# Minibinder design against ribosomal protein bS6

The target is small ribosomal subunit protein bS6 from Chloroflexota.

Target sequence: MRVRNYELMYIIDPRAGGDEEYAAITDRVNGFITSAGATIADGEPLAPTGRRKLAYPIRHNSQDLTEGFYVFSQFQAEPQQIRVIERDIKLTESIMRYLLTVNE

Starting binder: GELYKIVVYGARFLLMEIAVQVDRPIEIDNAGNTLTIPSFDSKEEAQEVADLLRERYKDDDVKIELKPN

All structures here are computed, not measured, as is every verdict on whether a change helps, harms or preserves binding.

## Step 1

With Pro38→Lys and Leu53→Phe in the binder, predicted affinity increases. In helix 2, Leu53 only grazes target Ala55, whereas the larger Phe53 ring packs against both Ala55 and Tyr56. Loop position 38 makes no lasting target contact either way, so the ring is the likelier cause. This variant becomes the current lead.

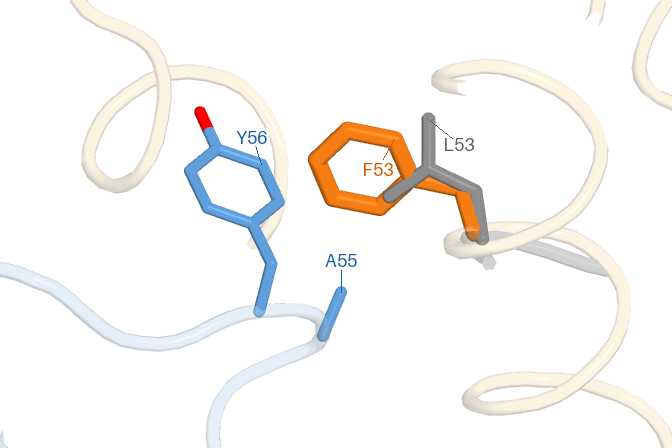
Leu53→Phe beside target Ala55 and Tyr56, with the old side chain gray, the new one orange and target residues blue. In every panel, a dashed line is a polar contact in that particular model; the discussion ignores those that don't recur across predictions.

## Step 2

Leu52→Ala and Asp60→Glu leave predicted affinity essentially unchanged. Shortening binder residue 52 reduces its packing on target Tyr56 to a light touch, and loop position 60 still has no steady contact. The leucine's bulk appears dispensable, but neither substitution is kept.

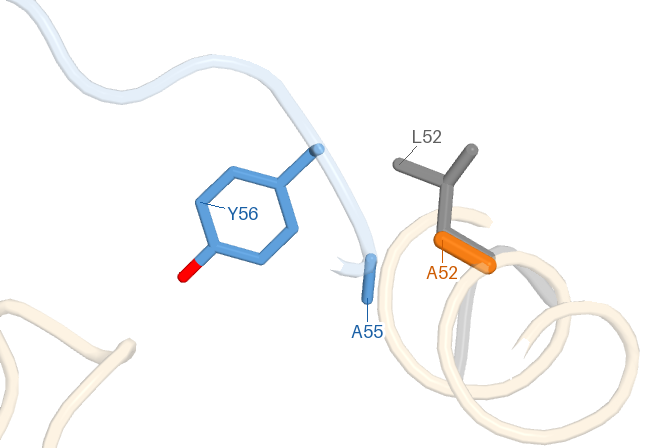
Leu52→Ala near target Ala55 and Tyr56.

## Step 3

Phe13→His with Arg56→Met is predicted to weaken binding greatly. In helix 1, binder residue 13 moves from target Ala47 to Pro48 and Phe72. In helix 2, Met56 keeps the packing along target Lys53 to Ala55 and removes a like charge near Arg52, but loses the hydrogen bond to the Lys53 backbone. That bond may matter more than the repulsion. The current lead stands.

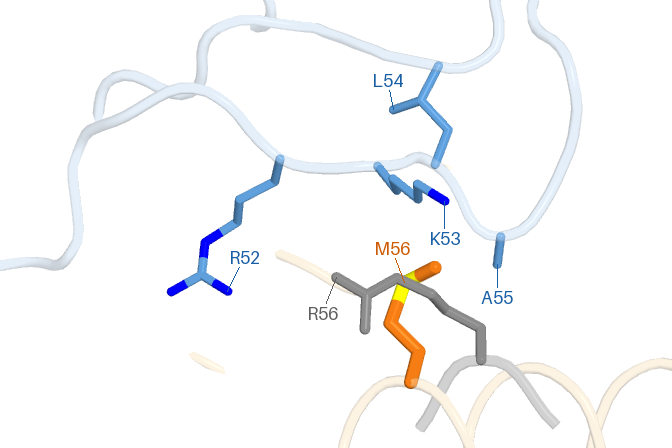
Arg56→Met with target Arg52, Lys53, Leu54 and Ala55.

## Step 4

Predicted affinity decreases sharply with Arg12→Ile, Val20→Leu and Ile26→Gly, and none is kept. Binder Ile12 cannot form arginine's salt bridge to target Glu7. Leu20 retains most of valine's contacts but leaves target Tyr70, while Gly26 gives up a faint touch on target Leu99 and may loosen its own strand. Binder Glu17 and Gln21 also lose hydrogen bonds to Tyr70, suggesting that helix 1 sits less well.

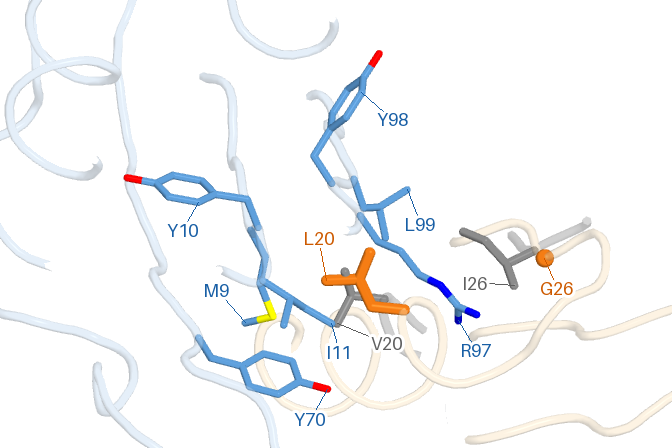
Val20→Leu and Ile26→Gly with target Met9, Ile11, Tyr70 and Leu99.

## Step 5

Met16→Val, Glu17→Phe and Gln21→Glu, all in helix 1, bring a large decrease in predicted affinity. Val16 reaches only target Met9, losing Glu7, Phe72 and Leu99. Phe17 packs more widely than glutamate but cannot pair with the charge of target Arg52, and Glu21 lacks glutamine's hydrogen bond to target Tyr70. Extra packing apparently fails to offset these losses, and the variant is dropped.

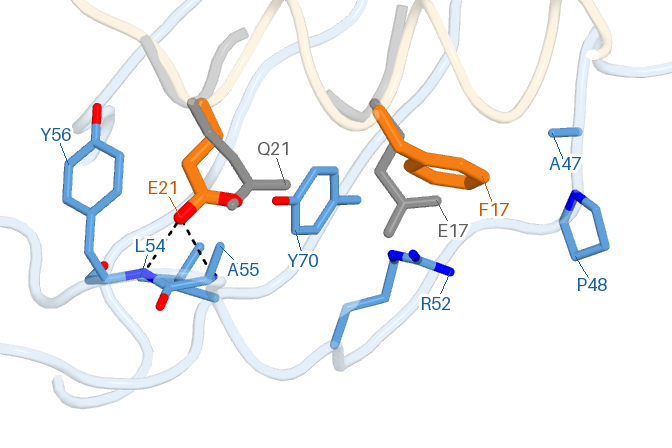
Gln21→Glu and Glu17→Phe with target Pro48, Arg52, Ala55 and Tyr70.

## Step 6

Arg12→Ile, Glu17→Ile and Asp23→Glu are predicted to weaken binding severely. No reliable bound arrangement emerges, so new contacts cannot be read. The isoleucines remove the partners of target Glu7 and Arg52, a plausible cause, whereas the binder's loop residue Asp23 has little contact to lose. The current lead stays.

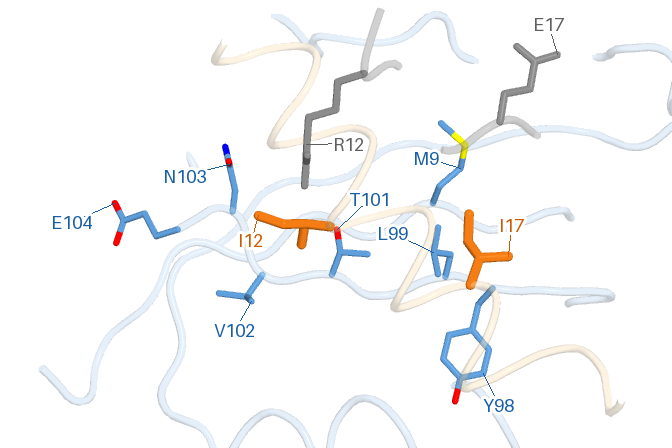
Glu17→Ile and Arg12→Ile, laid onto the earlier design's pose, with target Met9, Leu99 and Thr101.

## Step 7

For Phe53→Val with Arg56→Gln, predicted affinity decreases steeply. Binder Val53 loses target Tyr56 and only brushes Ala55. Gln56 hydrogen-bonds to the backbone of target Lys53 and Ala55 but lacks arginine's packing. Both shorter side chains seem to leave this target loop poorly covered, and neither is retained.

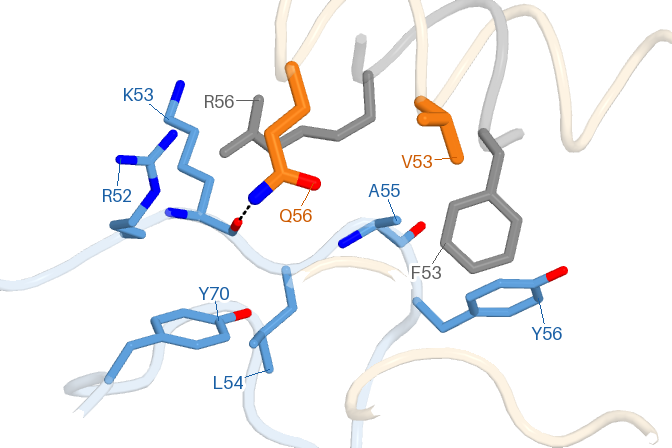
Arg56→Gln and Phe53→Val with target Lys53, Leu54, Ala55 and Tyr56.

## Step 8

Phe13→Ala, Met16→Leu and Leu52→Ala together are predicted to strengthen binding. Binder Ala13 only skims target Leu46 to Pro48, and Leu16 trades methionine's contacts with target Glu7, Met9, Phe72 and Leu99 for Ala47. Ala52 still packs on target Tyr56. Binder Glu17 and Asp23 gain packing on target Pro48 and Arg97, respectively. Less bulk may let helix 1 settle better, though the contacts do not clearly explain the gain. All three substitutions enter the current lead.

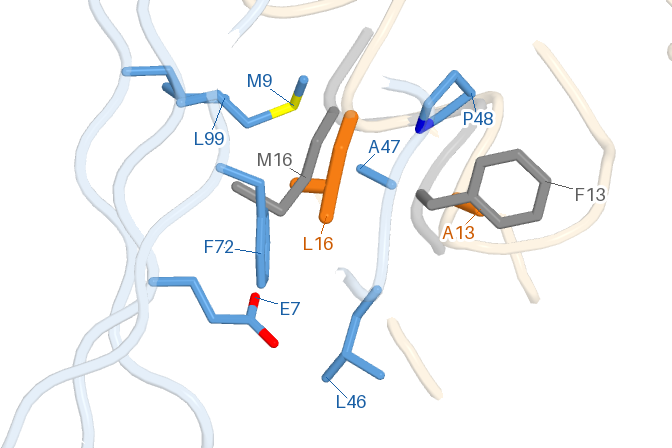
Met16→Leu and Phe13→Ala with target Met9, Ala47, Pro48 and Phe72.

## Step 9

Predicted affinity decreases with Ala13→Asp and Glu17→Ser. Binder Asp13 presses a charge against nonpolar target Ala47 and Pro48, and Leu16 loses its Ala47 contact. Ser17 makes a backbone hydrogen bond with target Tyr70 but, being short and neutral, forfeits the Arg52 salt bridge. Either substitution could be responsible, and both are discarded.

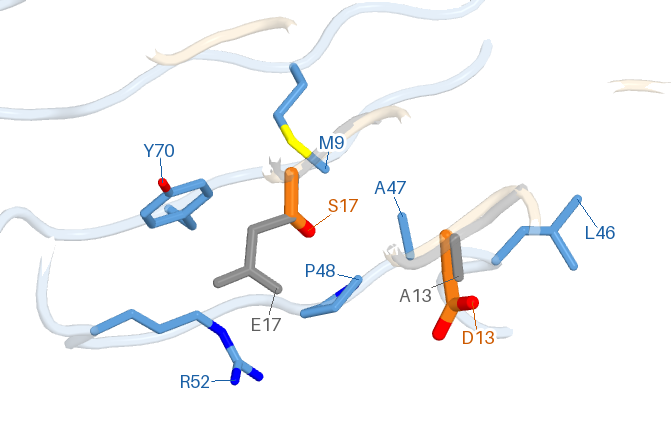
Glu17→Ser and Ala13→Asp with target Ala47, Pro48, Arg52 and Tyr70.

## Step 10

Val22→Phe with Arg56→Glu is predicted to weaken binding. Phe22, in a binder loop, only grazes target Arg97. Glu56 replaces a nearby like charge with a salt bridge to target Lys53, yet loses the hydrogen bond to its backbone and the packing on Leu54. Binder Phe53 also leaves target Tyr56. Matching charges is apparently not enough, and the current lead remains.

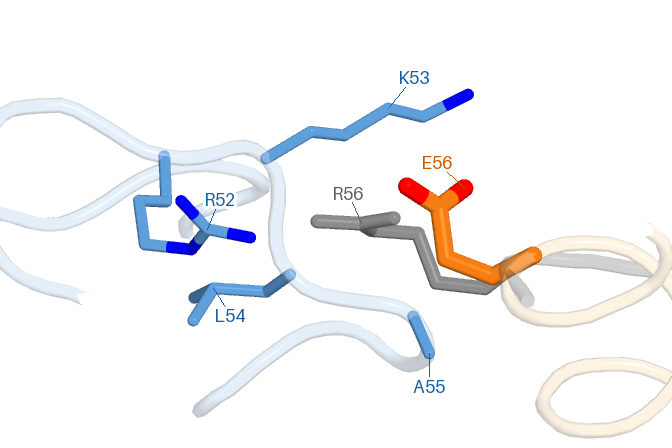
Arg56→Glu with target Arg52, Lys53, Leu54 and Ala55.

## Step 11

Leu16→Tyr, Val20→Trp and Arg56→Phe cause a large decrease in predicted affinity. Binder Tyr16 leaves target Ala47 and hydrogen-bonds to Glu7 and Thr101. Trp20 reaches target Tyr10 but loses Arg97 and Tyr98, perhaps being too bulky for valine's site. Phe56 has no side-chain donor for the target Lys53 backbone, and binder Gln21 loses its bond to target Tyr70. Nothing carries forward.

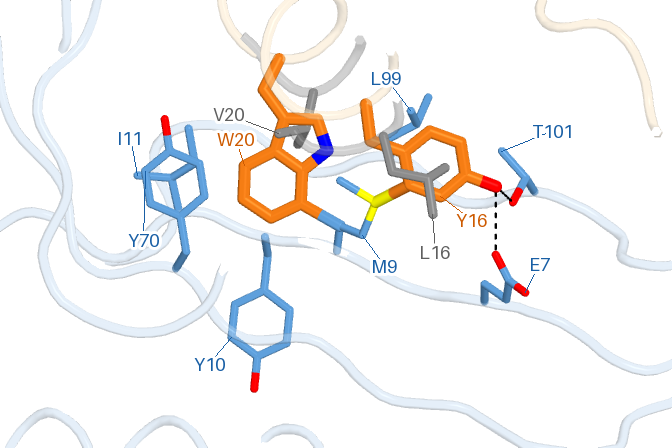
Val20→Trp and Leu16→Tyr with target Glu7, Met9, Tyr10 and Thr101.

## Step 12

With Gln21→Val and Asp23→Gly, predicted affinity decreases. Binder Val21 packs on target Tyr56 and makes a backbone hydrogen bond with Arg97, but cannot reproduce the glutamine amide's bonds to Tyr70 and the Ala55 backbone. Gly23 has no side chain to rest on target Arg97. Both losses may contribute, and the current lead holds.

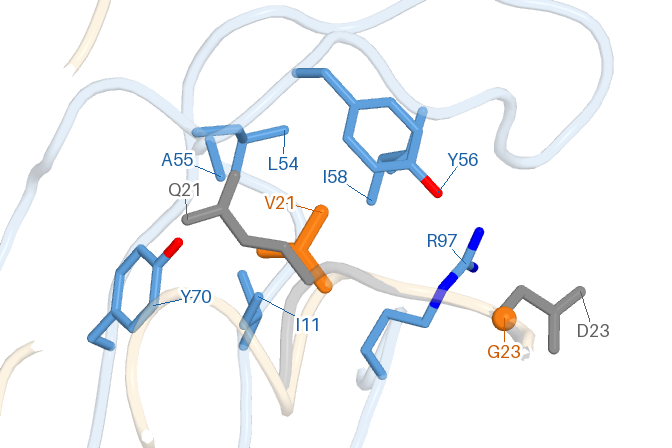
Gln21→Val and Asp23→Gly with target Ala55, Tyr56, Tyr70 and Arg97.

## Step 13

Val22→Ser and Ile28→Met are predicted to weaken binding and are set aside. Binder residue 22 touches target Tyr56 and Arg97 lightly before and after, while strand residue 28 swaps a faint contact with target Thr101 for one with Leu99. Helix 1 contacts shift somewhat, but nothing clearly explains the result.

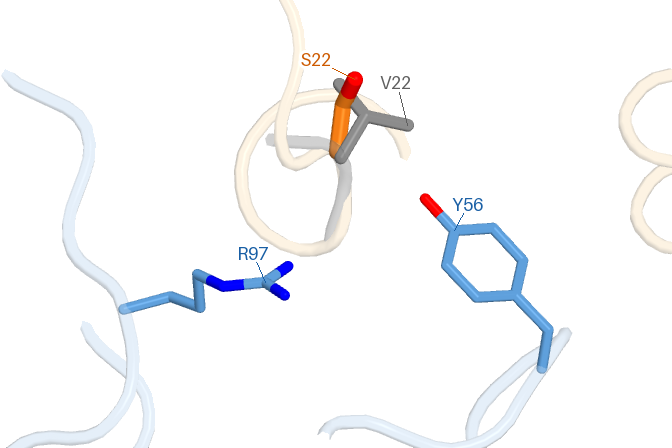
Val22→Ser near target Tyr56 and Arg97.

## Step 14

Predicted affinity decreases for Leu16→Met, Val20→Leu and Arg56→Asn. Binder Met16 regains target Glu7, Met9, Phe72 and Leu99, and Leu20 keeps all of valine's partners. Asn56 preserves the hydrogen bond to the target Lys53 backbone but packs only on Ala55. Broader contact in helix 1 thus guarantees nothing, and arginine's length may matter alongside its hydrogen bond. The current lead stays.

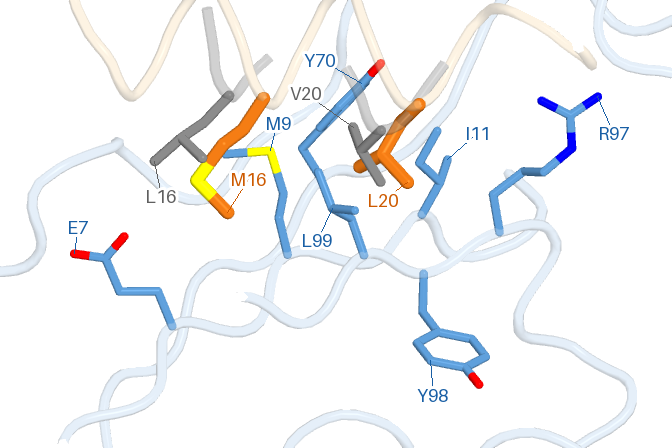
Val20→Leu and Leu16→Met with target Met9, Ile11, Phe72 and Leu99.

## Step 15

Glu17→Leu, Ala19→Phe and Arg56→Tyr are predicted to weaken binding drastically. The complex cannot be modelled with confidence, so any explanation is tentative. The variant removes the acidic partner of target Arg52, replaces the arginine lying along target Lys53 to Ala55, and adds bulk where binder Ala19 skims target Leu99. It is not retained.

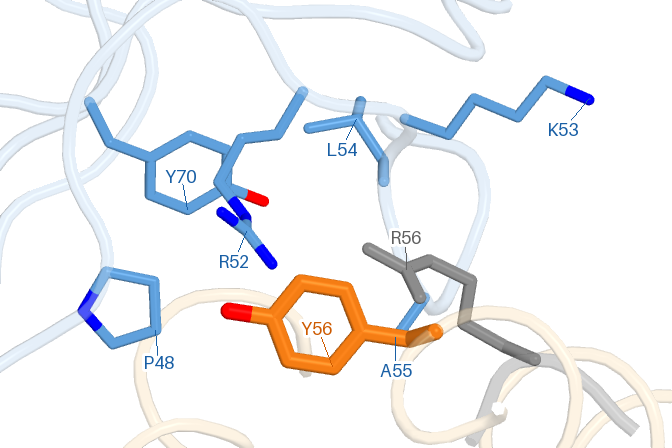
Arg56→Tyr with target Arg52, Lys53, Leu54 and Ala55.

## Step 16

With Ala19→Val, Gln21→Ser and Ala52→Leu, predicted affinity decreases greatly. Binder Val19 gains packing on target Leu99, and residue 52 stays against target Tyr56. Ser21 loses glutamine's hydrogen bonds to target Ala55 and Tyr70, probably because it is too short. This is the likeliest cause, since earlier leads tolerate Leu52. The current lead is unchanged.

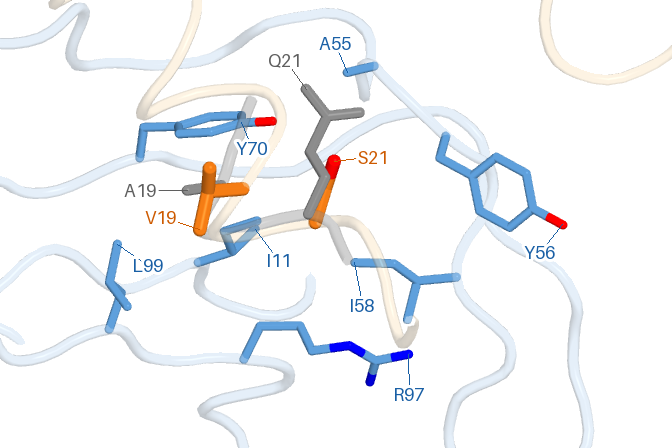
Gln21→Ser and Ala19→Val with target Ala55, Tyr70 and Leu99.

## Final design

The best design comes from step 8 and carries Phe13→Ala, Met16→Leu, Pro38→Lys, Leu52→Ala and Leu53→Phe. Its interface is modelled confidently, and it is predicted to bind more strongly than the starting binder.

Final sequence: GELYKIVVYGARALLLEIAVQVDRPIEIDNAGNTLTIKSFDSKEEAQEVADAFRERYKDDDVKIELKPN

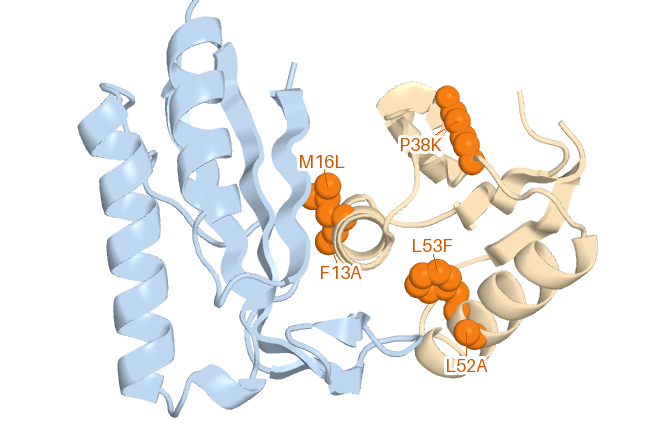
The final complex, with the target pale blue, the binder pale orange and side chains that differ from the start as orange spheres.

## What the predictions favor

Because substitutions came in groups, each position's role is inferred. In binder helix 1, the predictions favor a compact hydrophobic Val20 against the target strands around Met9, Ile11, Tyr70 and Leu99. Polar anchors surround it: basic Arg12 pairs with target Glu7, acidic Glu17 with target Arg52, and the Gln21 amide with target Tyr70 and the Ala55 backbone. Small Ala13 and nonpolar Leu16 suit the target loop around Ala47.

In binder helix 2, they favor aromatic Phe53 against target Ala55 and Tyr56, while alanine suffices at position 52. Binder Arg56, despite nearby positive charge, offers both length for packing and a donor for the target Lys53 backbone.

The changes to avoid are trading the polar anchors for hydrophobic or short side chains, enlarging Val20, shrinking Phe53 and replacing Arg56.